The target was a MOB kinase activator 3A-like protein from Eumetazoa, and the binder was a 92-residue minibinder.

Target sequence: MSFVDFYNRINLIYGTISDVCTEASCPVMSGGPKYEYYWADGEKYKKPTALSAPMYISTLMDWVDHQVNDENIFPPNSDDPFPKNFLSIVKNILKRLFRVFVHVYIHHFEKIVSLGAEAHINQCYKHFYHFVTEFDLIEKRELNPLKDMTMQLCG

Starting binder: MPFKIKTFEDIKDFLNYFVRESGGDKEKAAKLIKEAEEEAKKSPDKIKEILLNVLKRAKELAEEYSGPSLQAAYAIYFDVFLYKVEEKLKKQ

Co-folded model of the target and the binder:
Amino acid sequence: MSFVDFYNRINLIYGTISDVCTEASCPVMSGGPKYEYYWADGEKYKKPTALSAPMYISTLMDWVDHQVNDENIFPPNSDDPFPKNFLSIVKNILKRLFRVFVHVYIHHFEKIVSLGAEAHINQCYKHFYHFVTEFDLIEKRELNPLKDMTMQLCG
Amino acid sequence: MPFKIKTFEDIKDFLNYFVRESGGDKEKAAKLIKEAEEEAKKSPDKIKEILLNVLKRAKELAEEYSGPSLQAAYAIYFDVFLYKVEEKLKKQ
Repeated sequence: MSFVDFYNRINLIYGTISDVCTEASCPVMSGGPKYEYYWADGEKYKKPTALSAPMYISTLMDWVDHQVNDENIFPPNSDDPFPKNFLSIVKNILKRLFRVFVHVYIHHFEKIVSLGAEAHINQCYKHFYHFVTEFDLIEKRELNPLKDMTMQLCG
Repeated sequence: MPFKIKTFEDIKDFLNYFVRESGGDKEKAAKLIKEAEEEAKKSPDKIKEILLNVLKRAKELAEEYSGPSLQAAYAIYFDVFLYKVEEKLKKQ
């Protein structure tokens, strides 16, 4: 499983349950009562902003697509300068993508089970987790919201 | 080098092998790059261009990163590189 495939598979997984993830059901992007996630991108959202889960995730997925297509991050010509902060940018993308797993698992797992998609999301998450831990791409404390589930699935 | 590189799929296979075999070791990466550059001389023109392009960036990454960071940078960069090349090929 590749970095781009994680983006695509996470987007598809969220799409399957987006009908139950609404402004009313999920007014603040969260991973249970302990973890609230605020969005900032230095453009439309210059300060950390509380968004609903559907708005946060839509904004995140659009932002990741923009990052991957940004020629200053992934230069098309081998002669163009390569960014000094490349790995830092990638780590931030992966950290934010992880938050989609957190929200779906904690707040929408009943819907996943009802669709018969539990094995699919678990396989996707296991591949993501092994990738980010193999290359030390997400800080351990950022993984905490799913720590117990991760131990059971990957453990 | 165990690979003949004649198709885009061969480039994908080689780059996956490269990440694992070099393991973030600059000397192993340099050896693999040199071997792949020699193999590129035998490759079809389009494949040669793609391969030499990614190998140039592989050299640049080895100048910036080492060890686990280098291996991570290779894994991420090659994946995005291959995605973008594949998208261009589909448009043509």

The site on the target combined hydrophobic residues, including F3, F74, F86, L87, V90, F131 and F135, with a loop running through P75, S78 and F82. The binder faced it mainly with helices 3 and 4. Every structure and binding effect described here came from computation, and none was measured.

## Mutant 1: V19I, S43A, E60D

We began with three substitutions in the binder. V19, in helix 1, grazed target F135, the loop residue S43 made no lasting contact, and E60, in helix 3, brushed target S78 and F82.

With these adopted, the target was predicted to be held more tightly, and this mutant became the current lead. I19 and A43 had no stable partners, D60 kept the same light contacts, and binder R57 gained a hydrogen bond to the backbone of target S78. These modest changes did not clearly explain the gain.

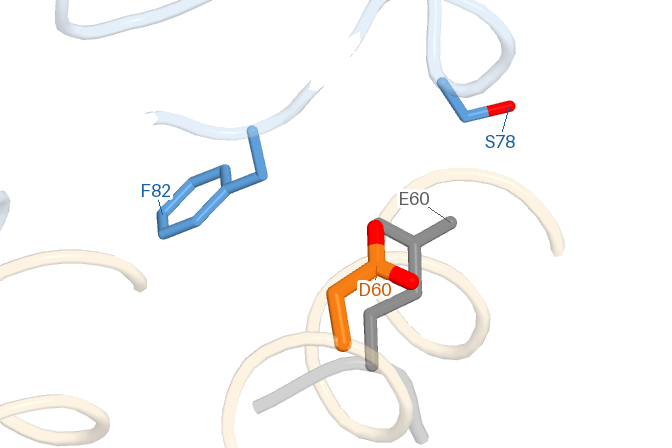
E60D beside target S78 and F82, with the old side chain in gray, the new one in orange and target residues in blue. Only one of the repeated predictions is pictured each time, with dashes for its possible hydrogen bonds; a bond that most other predictions lack is treated as absent in the text.

## Mutant 2: K56H, Y65M, S69L

Binder K56, in helix 3, rested on target S78. The loop residue Y65 lay against target L87 and hydrogen-bonded to the backbones of target K84 and L87, while S69, in helix 4, only skimmed that leucine.

This variant's predicted grip was far looser. H56 hydrogen-bonded to the backbone of target S78 and L69 settled against target L87, but M65 retained only a faint contact. Losing the tyrosine's hydrogen bonds was a plausible cause, though not an isolated one.

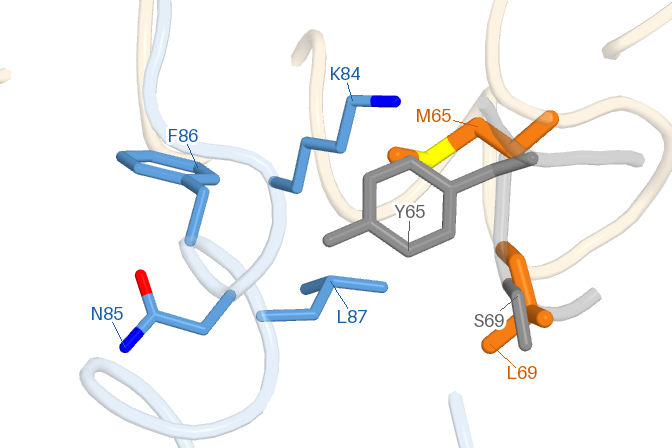
Y65M and S69L near target K84, N85, F86 and L87.

## Mutant 3: D79W

Binder D79, in helix 4, touched target S2 and F3 and hydrogen-bonded to the backbones of target F3 and V4.

Under D79W, computed affinity dropped sharply. The tryptophan reached target V4, F6 and L94 but lost the bond to F3, and binder I76 also left that residue. A small carboxylate suits exposed backbone NH groups at the start of a helix, and the bulky ring probably disturbed that fit.

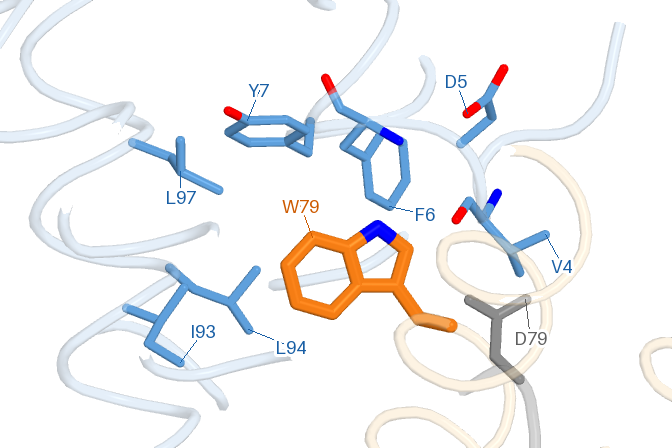
D79W among target V4, F6 and L94.

## Mutant 4: D60S, S69A, A72E

Binder D60 lightly touched target S78 and F82, and S69 did the same with target L87. A72, in helix 4, sat against target F135.

Predicted binding under these substitutions was badly impaired. S60 lost its contacts and A69 remained marginal. E72 formed a salt bridge with target K91 and met L137 in place of F135, while binder I76 lost target F3 and F131. A charge beside this hydrophobic patch may have cost more than the salt bridge returned, although all three substitutions remained suspects.

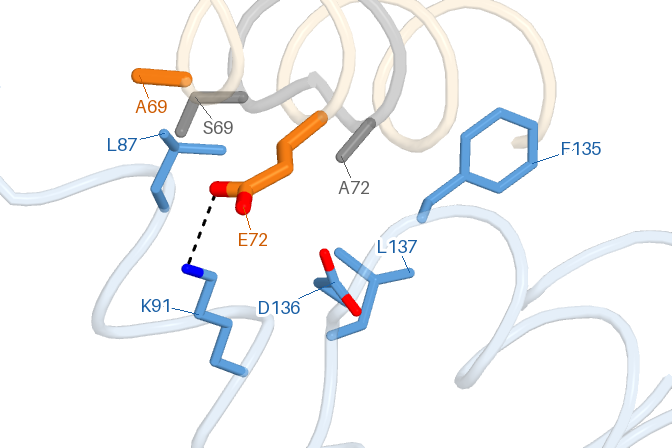
A72E and S69A near target L87, K91, F135 and L137.

## Mutant 5: R57K

Binder R57, in helix 3, lay across target P75, S78 and F82 and hydrogen-bonded to the backbones of target N77, S78 and D80.

When R57K was introduced, modelled binding improved, and the substitution joined the current lead. Lysine let go of S78 but kept the other partners. Nearby, binder D60 closed onto target F82, binder L61 reached target F86, and binder Y77 hydrogen-bonded to the backbone of target P75. The slimmer side chain apparently let its neighbours sit closer while preserving the positive charge.

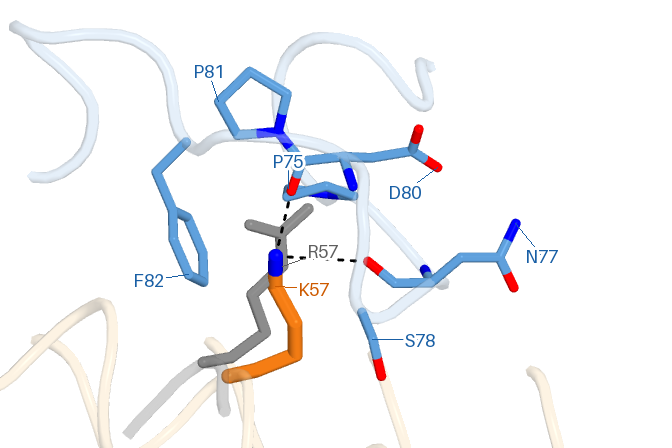
R57K at target P75, N77, S78, D80 and F82.

## Mutant 6: Y65S

In the current lead, binder Y65 leaned on target L87 and hydrogen-bonded to its backbone.

With Y65S in place, the target was expected to be held much more weakly. Serine made no lasting contact, and binder L61 slipped off target F86. It offered a hydroxyl but presumably lacked the reach and surface of tyrosine, the only residue tried here that supplied both packing and a hydrogen bond.

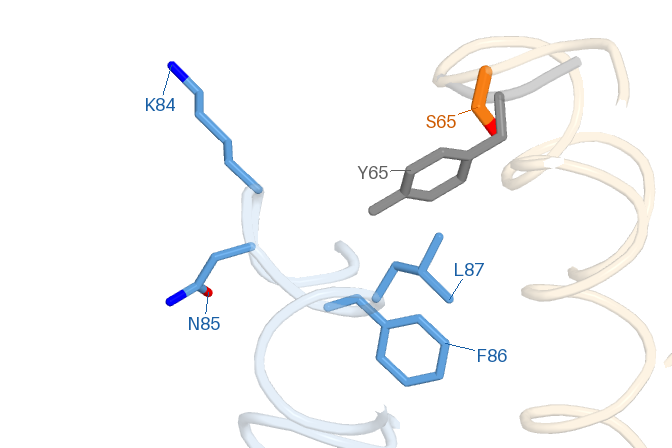
Y65S beside target K84, N85, F86 and L87.

## Mutant 7: L61M, Y77F

Binder L61, in helix 3, touched target F82 and F86. Y77, in helix 4, nestled among target F74, P75, F82 and F86 and hydrogen-bonded to the P75 backbone.

The predicted grip was about the same as before, and neither substitution was kept. M61 held only F82, while F77 preserved the ring's contacts without the hydrogen bond. This suggested that the ring mattered more than its hydroxyl.

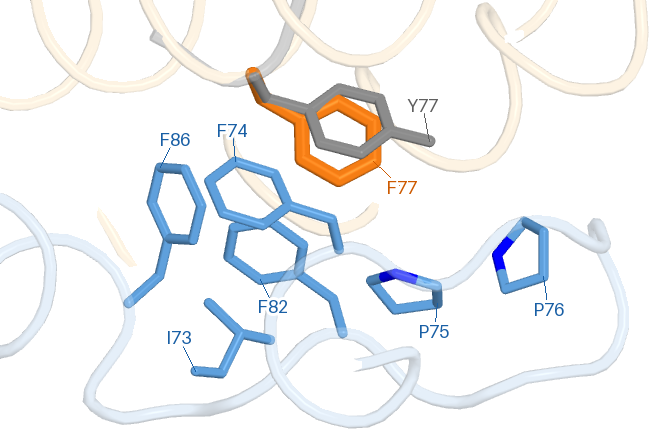
Y77F among target F74, P75, F82 and F86.

## Mutant 8: I76K, Y83L

Both positions lay in helix 4. Binder I76 fitted among target F3, F74, V90 and F131, and Y83 covered target V4.

Under this pair, predicted affinity fell steeply. The complex could not be modelled reliably, so there were no new contacts to interpret. Burying a charge among hydrophobic side chains was the likeliest problem, though Y83L may have contributed.

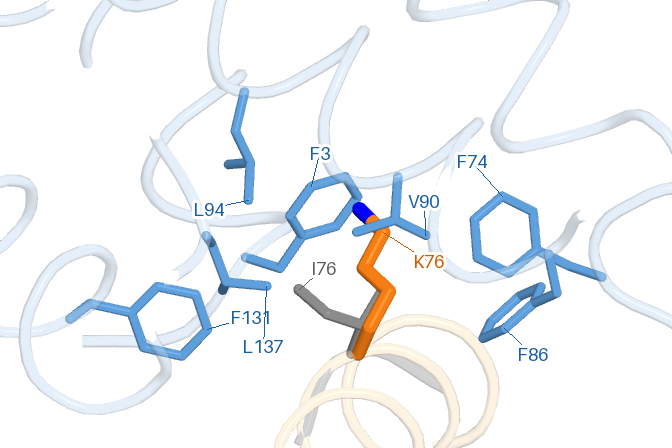
I76K laid onto the earlier design's pose, with target F3, F74, V90 and F131.

## Mutant 9: A73L, A75S

These helix 4 alanines touched different parts of the target: A73 met F86, and A75 met F135.

Computed binding was improved, and both substitutions entered the current lead. L73 spanned target F86, L87 and V90, while S75 touched target F131 instead of F135. Leucine probably filled hydrophobic space that alanine had left open, but neither substitution was tested alone.

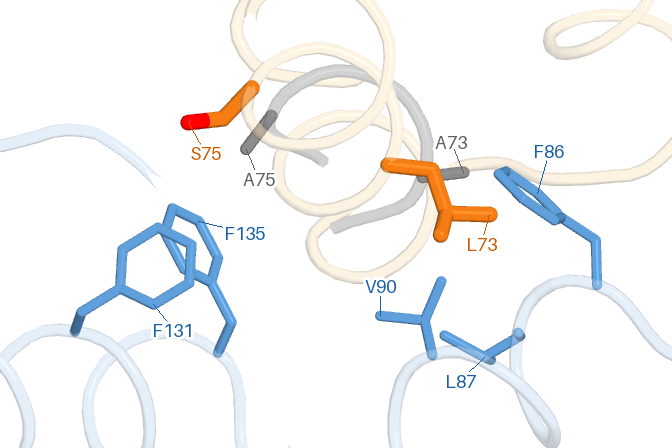
A73L and A75S facing target F86, L87, V90, F131 and F135.

## Mutant 10: L73Q

The newly installed binder L73 sat against target F86, L87 and V90.

When L73Q was introduced, predicted binding was greatly weakened, and no trustworthy arrangement of the complex emerged. Glutamine is close to leucine in size, so the likely difficulty was its polar amide, which those target side chains could not hydrogen-bond with.

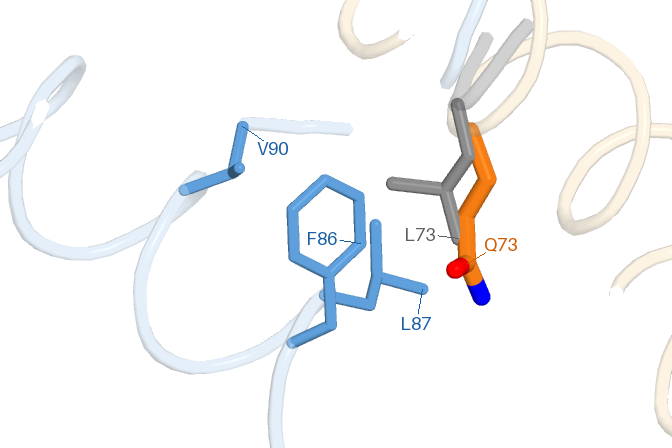
L73Q at target F86, L87 and V90.

## Mutant 11: A72W

By now, binder A72 was tucked against target F135 and L137.

With A72W adopted, the target was predicted to be held far more weakly. Tryptophan added contacts with target L87, V90 and K91, but binder L73 lost target V90, binder S75 lost target F131, and binder Y65 lost its hydrogen bond. The ring seemed to gain its contacts by crowding out its neighbours.

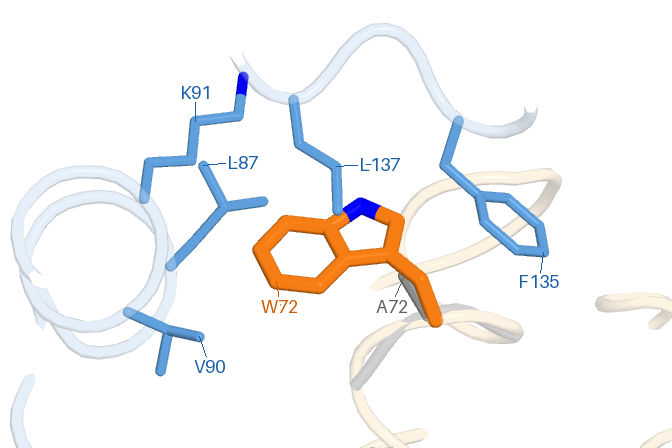
A72W among target L87, V90, K91, F135 and L137.

## Mutant 12: L73F

We returned to binder L73, which bridged target F86, L87 and V90.

The L73F variant's modelled grip was much looser. Phenylalanine kept F86 and L87 but missed V90, and in helix 3, binder K57 lost target P75 and binder L61 lost target F86. Being hydrophobic was evidently not enough, and the broad, rigid ring probably fitted less well than a branched chain.

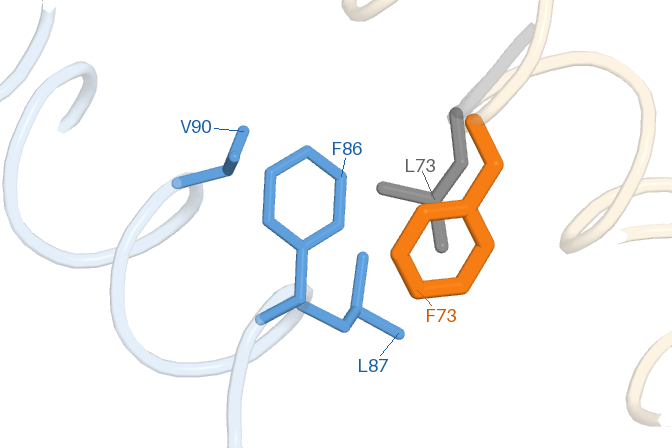
L73F against target F86, L87 and V90.

## Mutant 13: Q71W, Y77F, D79M

Along helix 4, binder Q71 touched target F135, Y77 sat among target F74, P75, F82 and F86, and D79 hydrogen-bonded to the backbones of target F3 and V4.

Under this trio, expected affinity declined sharply. W71 and F77 kept their predecessors' packing partners, but M79 touched only target S2. Since Y77F had been tolerated earlier, the loss of the aspartate's hydrogen bonds was the leading suspect, with Q71W not excluded.

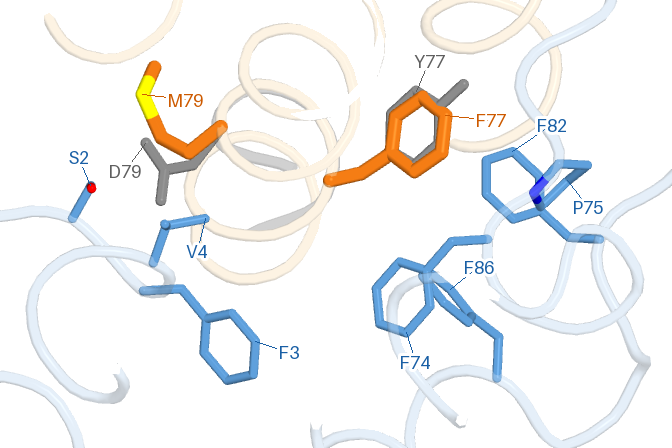
Y77F and D79M with target S2, F3, V4, F74, P75, F82 and F86.

## Mutant 14: Y77W, K84Y

Binder Y77 contacted target F74, P75, F82 and F86. Binder K84, further along helix 4, hydrogen-bonded to the backbones of target V68 and F74.

Predicted binding was severely impaired. W77 gained target P76 but lost F86 and the hydrogen bond to P75. Y84 kept the lysine's bonding partners and added packing against target N69, F74 and P76. Either the larger ring at 77 or the lost charge at 84 could have been responsible.

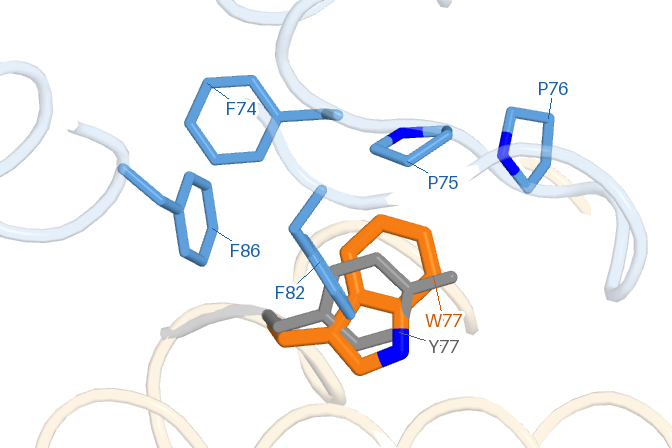
Y77W near target F74, P75, P76, F82 and F86.

## Mutant 15: Y77L

Here binder Y77 alone was changed, at its seat among target F74, P75, F82 and F86.

When Y77L was introduced, computed binding weakened greatly. Leucine retained only F82, and binder K57 lost its hydrogen bond to target D80. Taken with the other variants, this pointed to a six-membered aromatic ring as the best fit for the space.

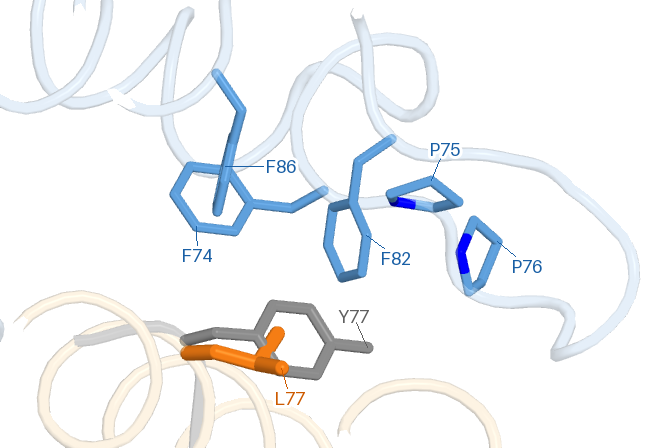
Y77L with target F74, P75, F82 and F86.

## Mutant 16: S69F

Binder S69, early in helix 4, made only glancing contact with target L87.

With S69F, the target was predicted to be held about equally tightly, and the current lead kept its serine. Phenylalanine lay against target L87, K91 and L137. This position apparently had room for bulk, but the contacts did not explain why the added packing brought no gain.

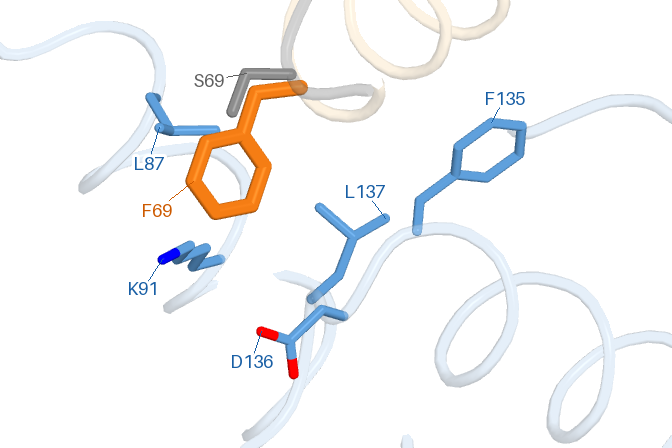
S69F beside target L87, K91 and L137.

## Mutant 17: E64Q, A72T, Y77F

Binder E64, in helix 3, had no regular target partner. A72 touched target F135 and L137, and Y77 lay among target F74, P75, F82 and F86.

This variant's predicted grip was looser, and it was set aside. Q64 stayed out of contact and F77 kept the ring's packing, but T72 lost target F135, and binder S75 lost target F131. Threonine may have been too large, consistent with the other replacements at 72, though it was not tested alone.

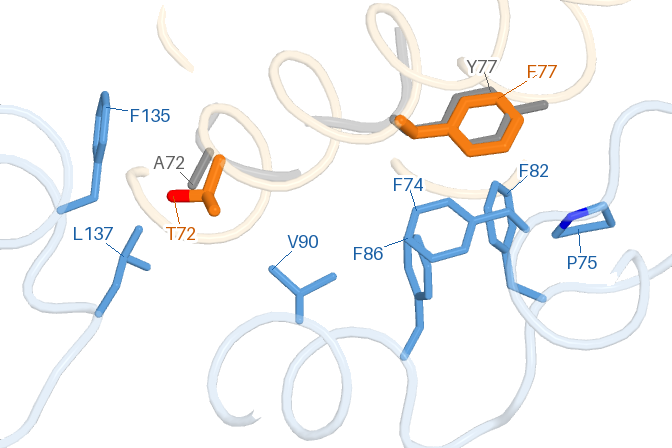
Y77F and A72T with target F74, P75, F82, F86, F135 and L137.

## What this target asked of a binder

The best design was mutant 9, carrying V19I, S43A, R57K, E60D, A73L and A75S. It had a confidently modelled interface and was predicted to bind far better than the starting design.

Final binder: MPFKIKTFEDIKDFLNYFIRESGGDKEKAAKLIKEAEEEAKKAPDKIKEILLNVLKKAKDLAEEYSGPSLQALYSIYFDVFLYKVEEKLKKQ

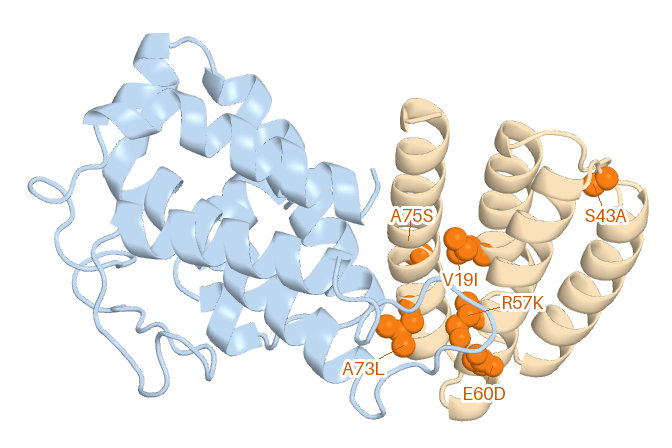
The whole final complex, with the target in pale blue, the binder in pale orange and side chains that differ from the start as orange spheres.

The predictions favored a closely fitted hydrophobic face on binder helix 4: leucine at 73 against target F86, L87 and V90, and tyrosine, or probably phenylalanine, at 77 against target F74, P75, F82 and F86. They also supported keeping isoleucine at 76, though it was changed only in combination, and a small alanine at 72.

Around that core, they favored binder side chains that hydrogen-bond to the target's backbone: lysine at 57 for N77 and D80, tyrosine at 65 for L87, and aspartate at 79 for F3 and V4. Position 69 tolerated bulk without benefit.

They argued against polar or charged groups at 73 and 76, large rings at 72, 73 and 79, and giving up the aromatic ring at 65 or 77. Extra contacts were not enough in these models, particularly when a new side chain displaced its neighbours.